# A nanobody against the helical face of an ArnR1-like protein

Picture a valine on a helix, surrounded by alanines: one branched, greasy side chain on a low surface. It belongs to our target, an ArnR1-like winged helix-turn-helix domain-containing protein from Planctomycetaceae.

Here is the target: MTDCMTDITAPRRLDDSSRRLLEAYAASTAVLLATNPEHDGRIDRLHDVDGLTDDELPMLHGQLLAAGLIEFDLNDRDGGVYSITSEGKRLLSKTSEAESESDAA

And here is our starting nanobody: QVQLQESGGGLVQPGGSLRLSCAASGFTFSDYIMGWFRQAPGKEREFVAASLSRYGITNYADSVKGRFTISTDNAKNTVYLQMNSLNSGDTAVYYCAALPFRPGVGGYLEDASYWGQGTQVTVSS

Numbering runs sequentially along each chain, not by an antibody scheme. Every structure and effect you will meet comes from comparing computed models, and none is measured.

That valine is the target's Val31, and the binder's Ile33, Leu52 and Ile57 all rest against it. Each round mutates the best design so far, the incumbent, and is judged against it.

## The binder loops along the helix

Round one changes tyrosine 55 to serine, arginine 102 to valine and leucine 109 to isoleucine. With these mutations, binding would probably be badly compromised. Tyr55 in CDR2 covers the target's Glu23 and Ala27, Leu109 in CDR3 holds Ala34 by packing and a backbone hydrogen bond, and Arg102 has no steady partner. The variant has no reliable docked structure, so we cannot apportion blame.

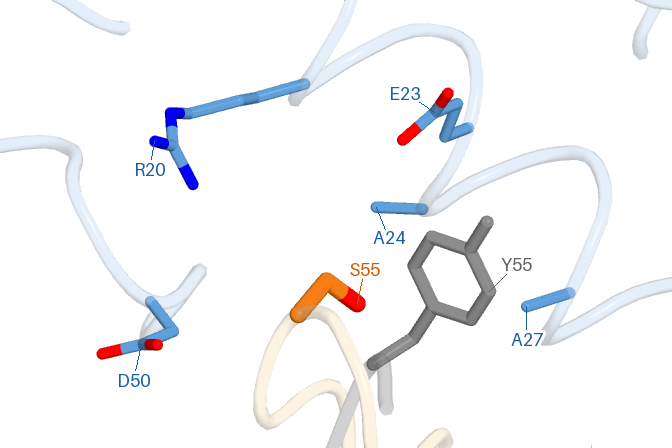
Tyrosine 55 to serine near target Glu23 and Ala27, with the old side chain gray, the new one orange and target residues blue. Here and below, any dashes link polar atoms that lie close in one sampled model; the text counts only contacts that most of the models share.

Round two takes glycine 106 to tyrosine and tyrosine 108 to asparagine, both in CDR3. The pair is a predicted improvement for binding. Where glycine made no lasting contact, Tyr106 lies against the target's Thr29, Ala30, Leu33 and Lys89, while Asn108 still reaches Pro37. The newly covered surface is the likely benefit, though neither mutation is tested alone. Both are carried forward.

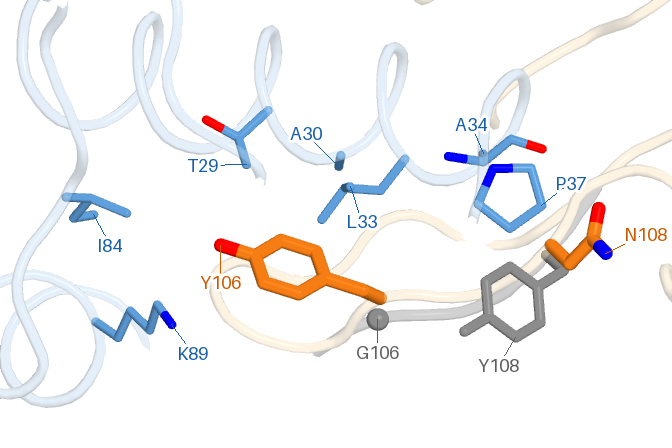
Glycine 106 to tyrosine and tyrosine 108 to asparagine, with target Thr29, Ala30, Leu33, Pro37 and Lys89.

Next come phenylalanine 101 to leucine and glutamate 110 to glutamine. The predicted affinity trails the incumbent's. The phenyl ring spans the target's Ala26, Ala27 and Ala30, whereas leucine only grazes the latter two. Position 110 brushes Ala34 either way. A flat ring probably suits this row of methyl groups better.

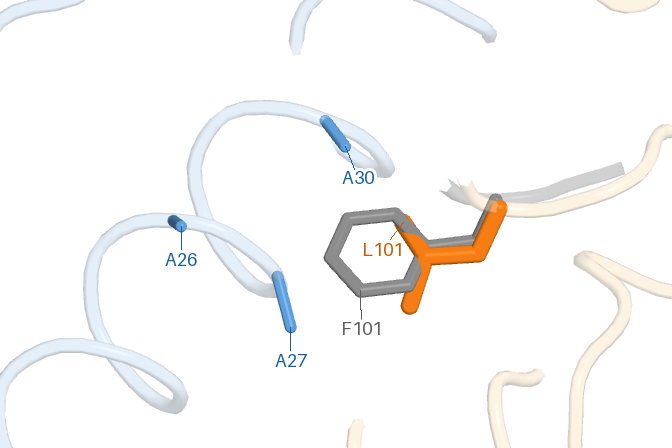
Phenylalanine 101 to leucine, beside target Ala26, Ala27 and Ala30.

In round four we have phenylalanine 101 to tyrosine and proline 103 to valine. We would expect this variant to bind more tightly. Tyr101 keeps a ring on the target's Ala27 and Ala30 and adds a hydrogen bond to the Ala27 backbone, which may help. Val103 inherits proline's contact with Leu92. This becomes the incumbent.

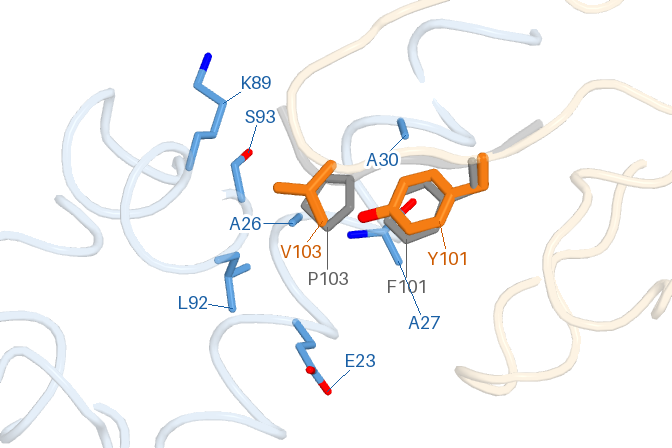
Phenylalanine 101 to tyrosine and proline 103 to valine, with target Ala27, Ala30 and Leu92.

Now try valine 103 to aspartate and glycine 104 to serine. Predicted binding worsens. Asp103 trades packing on the target's Leu92 for hydrogen bonds to Ser93 and Ser96, and Ser104 settles against Lys89, which glycine only skimmed. The binder's Tyr55 also loses Glu23. Exposed hydrogen bonds compete with water, so they may not repay the lost hydrophobic contact.

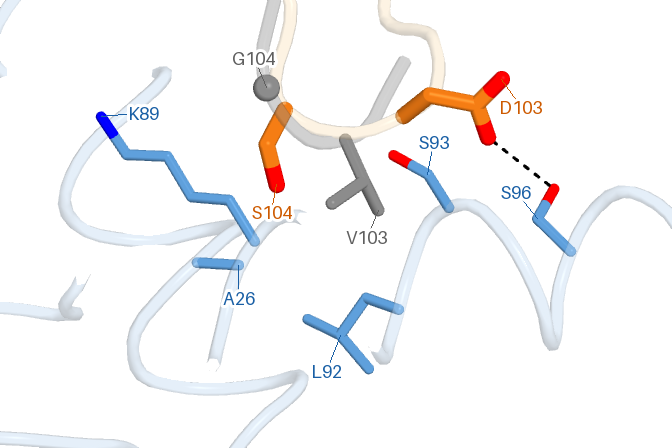
Valine 103 to aspartate and glycine 104 to serine, with target Lys89, Leu92, Ser93 and Ser96.

## Around the target's Ala27 and Val31

Round six combines leucine 52 to phenylalanine, tyrosine 55 to phenylalanine and tyrosine 101 to leucine. These would probably weaken binding severely. All three original residues touch the target's Ala27, and no dependable pose survives their replacement. Crowding at 52 and losing the ring at 101 are both plausible causes.

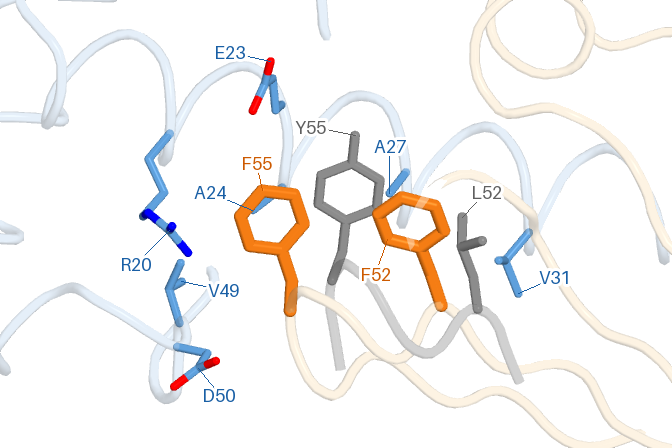
Leucine 52 to phenylalanine and tyrosine 55 to phenylalanine, around target Glu23, Ala27 and Val31.

Round seven stays in CDR2, with leucine 52 to serine and isoleucine 57 to proline. This is a predicted setback for binding. Serine hardly reaches the target's Ala27 and Val31, which leucine covered, and proline keeps Ala27 and Ser28 but releases Val31. The binder's Tyr106 gains a hydrogen bond to Lys89, apparently too little to make up for uncovering the valine.

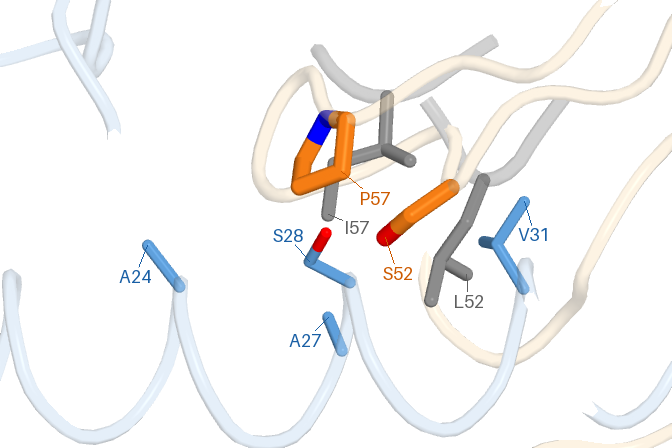
Leucine 52 to serine and isoleucine 57 to proline, facing target Ala27, Ser28 and Val31.

Then come leucine 52 to alanine, tyrosine 101 to serine and asparagine 108 to tryptophan. The modelled affinity falls far below the incumbent's. Trp108 spreads over the target's Ala34, Thr35 and Pro37, where asparagine sat lightly, and the binder's Tyr55 gains contacts too. But Ala52 and Ser101 scarcely meet the helix, and the hydrogen bond to Ala27 is gone. Gains at the edges seem unable to offset a hollowed centre.

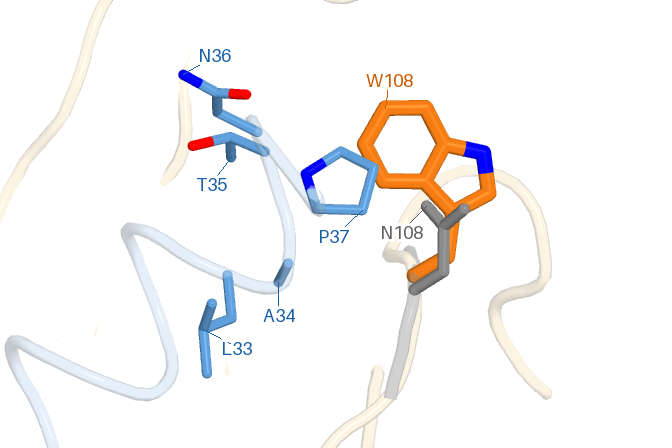
Asparagine 108 to tryptophan, beside target Ala34, Thr35 and Pro37.

Round nine brings isoleucine 33 to tyrosine, alanine 50 to valine and leucine 99 to tryptophan. We would expect weaker binding. Tyr33 in CDR1 still meets the target's Val31 and Val50 only brushes it, while Trp99 loses leucine's faint contact with Ala34. The binder shifts: its Arg54 finds a backbone hydrogen bond with the target's Asp50, but Ile57 leaves Ala27 and Val31, and Tyr101 loses its hydrogen bond. The extra bulk may push it out of position.

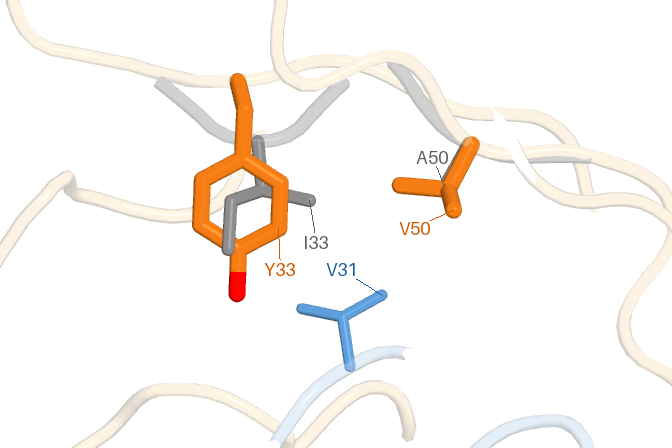
Isoleucine 33 to tyrosine and alanine 50 to valine near target Val31, with the old binder laid onto the new pose.

## The margins of the interface

Round ten makes phenylalanine 29 to valine, arginine 102 to glutamate and glutamate 110 to arginine. Computed binding improves. Binder positions 29 and 102 have no stable target contact before or after, and Arg110 comes only just within reach of the target's Ala34. The contacts do not explain this gain. All three mutations enter the incumbent.

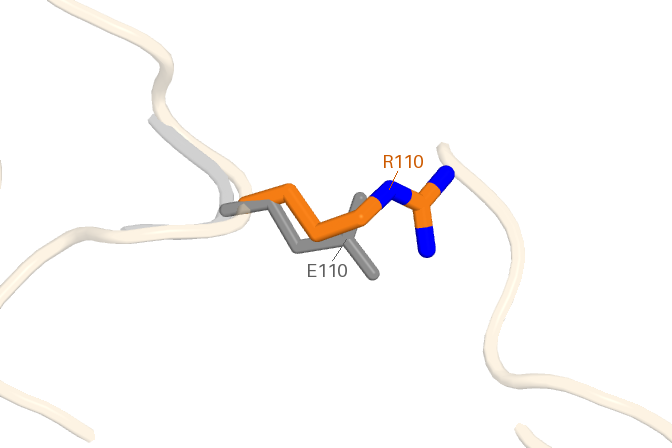
Glutamate 110 to arginine, with no target residue close enough to be drawn.

## From the target's Val31 to Ala34

Round eleven pairs isoleucine 33 to tryptophan with leucine 109 to glutamate. Binding would probably suffer greatly. Ile33 fits against the target's Ala30, Val31 and Ala34, and Leu109 also covers Ala34. The variant cannot be placed with confidence. A bulky ring and a charge could each be unwelcome on this close, nonpolar patch.

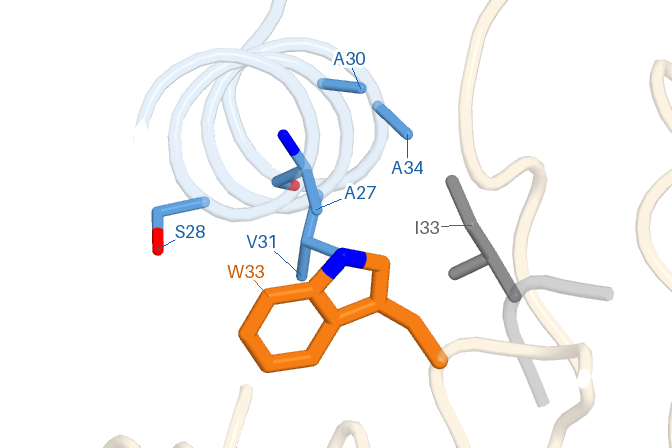
Isoleucine 33 to tryptophan, near target Ala30, Val31 and Ala34.

Take instead isoleucine 33 to leucine, leucine 52 to serine and leucine 109 to serine. Together they are a large predicted setback, and the docking is again uncertain. The serines strip hydrophobic cover from the target's Ala27, Val31 and Ala34, so we cannot tell whether the mild change at 33 matters.

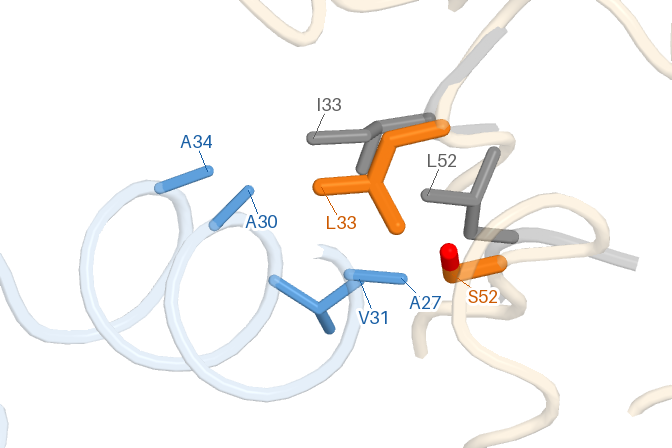
Isoleucine 33 to leucine and leucine 52 to serine near target Ala27, Val31 and Ala34, with the variant laid onto the earlier design's pose.

Round thirteen tests leucine 52 to serine with isoleucine 57 to leucine. The expected affinity lags far behind the incumbent's. Both original side chains press on the target's Ala27 and Val31, and no trustworthy arrangement emerges without them. Ser52 has now appeared in three weaker designs, although never alone.

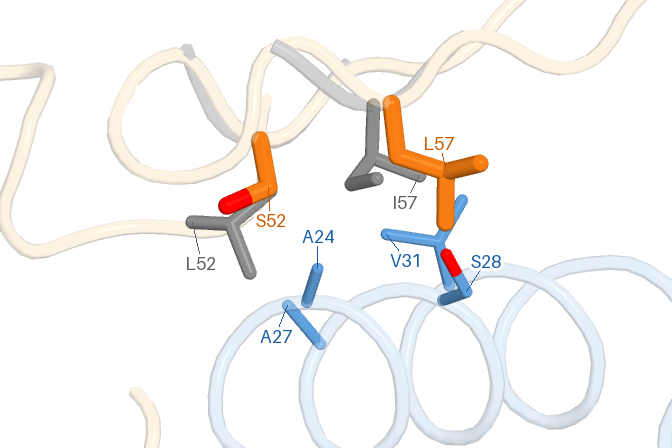
Leucine 52 to serine and isoleucine 57 to leucine near target Ala27, Ser28 and Val31, with the variant laid onto the earlier design's pose.

Now consider isoleucine 57 to valine and leucine 109 to isoleucine. We would expect about equally tight binding. Val57 retains the target's Ala27, Ser28 and Val31. Ile109 preserves both packing and backbone bond at Ala34, and adds Thr35. The binder's Tyr101 loses its hydrogen bond, suggesting that bond is not essential. With Ile109 tolerated here, suspicion for round one moves toward its other mutations. The incumbent stays.

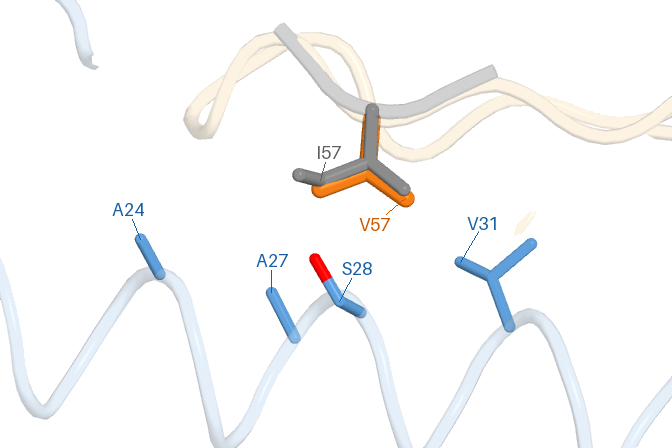
Isoleucine 57 to valine, against target Ala27, Ser28 and Val31.

## Where CDR2 and CDR3 flank the helix

Round fifteen introduces tyrosine 55 to arginine and glycine 107 to methionine. Predicted binding worsens sharply. Arginine might seem a natural partner for the target's Glu23, but it replaces a ring lying on both Glu23 and Ala27. Gly107 only skirts Leu33 and Ala34. With no convincing model of the complex, the cause stays open.

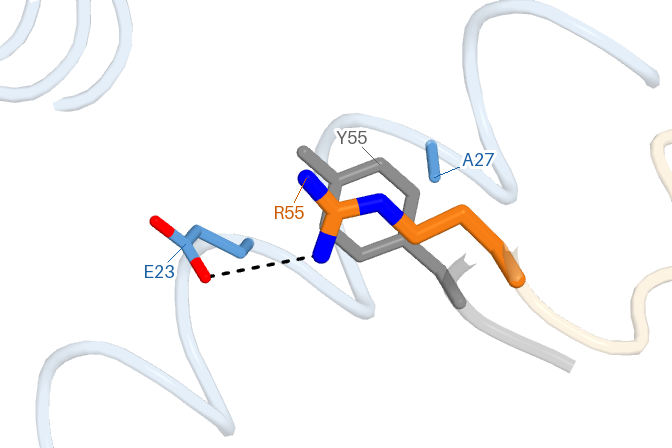
Tyrosine 55 to arginine, beside target Glu23 and Ala27.

Next are isoleucine 57 to valine, valine 103 to alanine and glycine 107 to arginine. These would probably leave binding much as it is. Val57 again keeps its partners, Ala103 holds the target's Leu92 while giving up Lys89, and Arg107 stays as peripheral as glycine. So a long side chain can fit at 107, which points toward losing Tyr55 as the previous round's trouble. The incumbent remains.

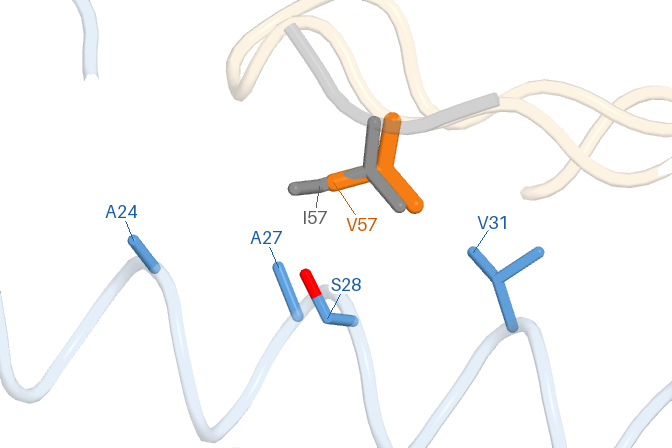
Isoleucine 57 to valine, with target Ala24, Ala27, Ser28 and Val31.

Round seventeen makes isoleucine 57 to histidine, tyrosine 101 to valine and tyrosine 106 to isoleucine. The set is a major predicted setback. It removes the rings covering the target's Ala30, along with their hydrogen bonds to Ala27 and Lys89, and puts a polar group where isoleucine met Val31. The binder's position becomes unresolved, and any of the three could be responsible.

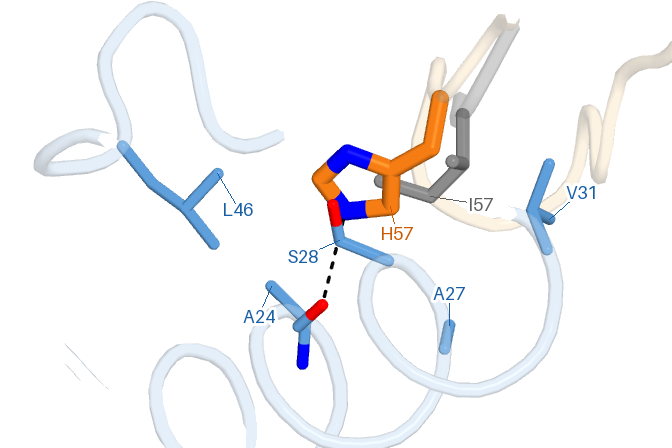
Isoleucine 57 to histidine, near target Ala27, Ser28, Val31 and Leu46.

Round eighteen joins isoleucine 33 to phenylalanine with isoleucine 57 to histidine. The predicted affinity falls well short of the incumbent's, with no credible pose. Both isoleucines bear on the target's Val31, and rigid rings may fit around it less well than branched aliphatic chains.

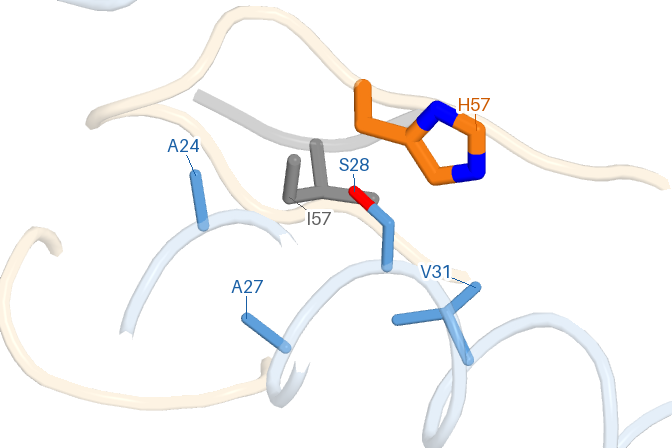
Isoleucine 57 to histidine, facing target Ala24, Ala27, Ser28 and Val31.

## What this target wants

The best design is the one from round ten, which also carries the mutations of rounds two and four. Its interface is confidently modelled, and it is predicted to bind far better than the start.

Here is its sequence: QVQLQESGGGLVQPGGSLRLSCAASGFTVSDYIMGWFRQAPGKEREFVAASLSRYGITNYADSVKGRFTISTDNAKNTVYLQMNSLNSGDTAVYYCAALPYEVGVYGNLRDASYWGQGTQVTVSS

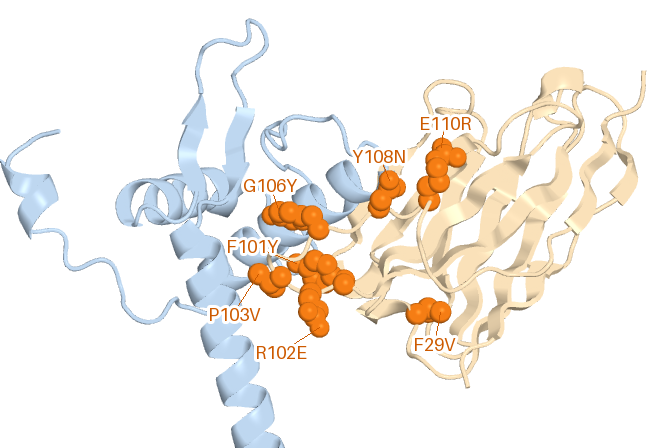
The whole final complex, target pale blue and binder pale orange, with side chains that differ from the start as orange spheres.

Since mutations always came in groups, our lessons about single positions are inferences. The predictions favor a branched aliphatic cluster around the target's Val31: isoleucine at binder position 33, leucine at 52, and isoleucine or valine at 57. They favor aromatic rings along the helix, with Tyr55 over Glu23 and Ala27, Tyr101 over Ala27 and Ala30, and Tyr106 reaching from Ala30 to Leu33 and Lys89.

Binder position 109 suits leucine or isoleucine, backbone-bonded to the target's Ala34, and 103 suits a small nonpolar residue against Leu92. The binder's Phe47 and Asn59, never varied, meet Thr35 by packing and a hydrogen bond respectively.

The models argue against rings at binder position 33, small residues at 52, histidine at 57, and giving up the rings at 55 and 101. Above all, they discourage trading hydrophobic cover of this helix for extra contacts at its rim.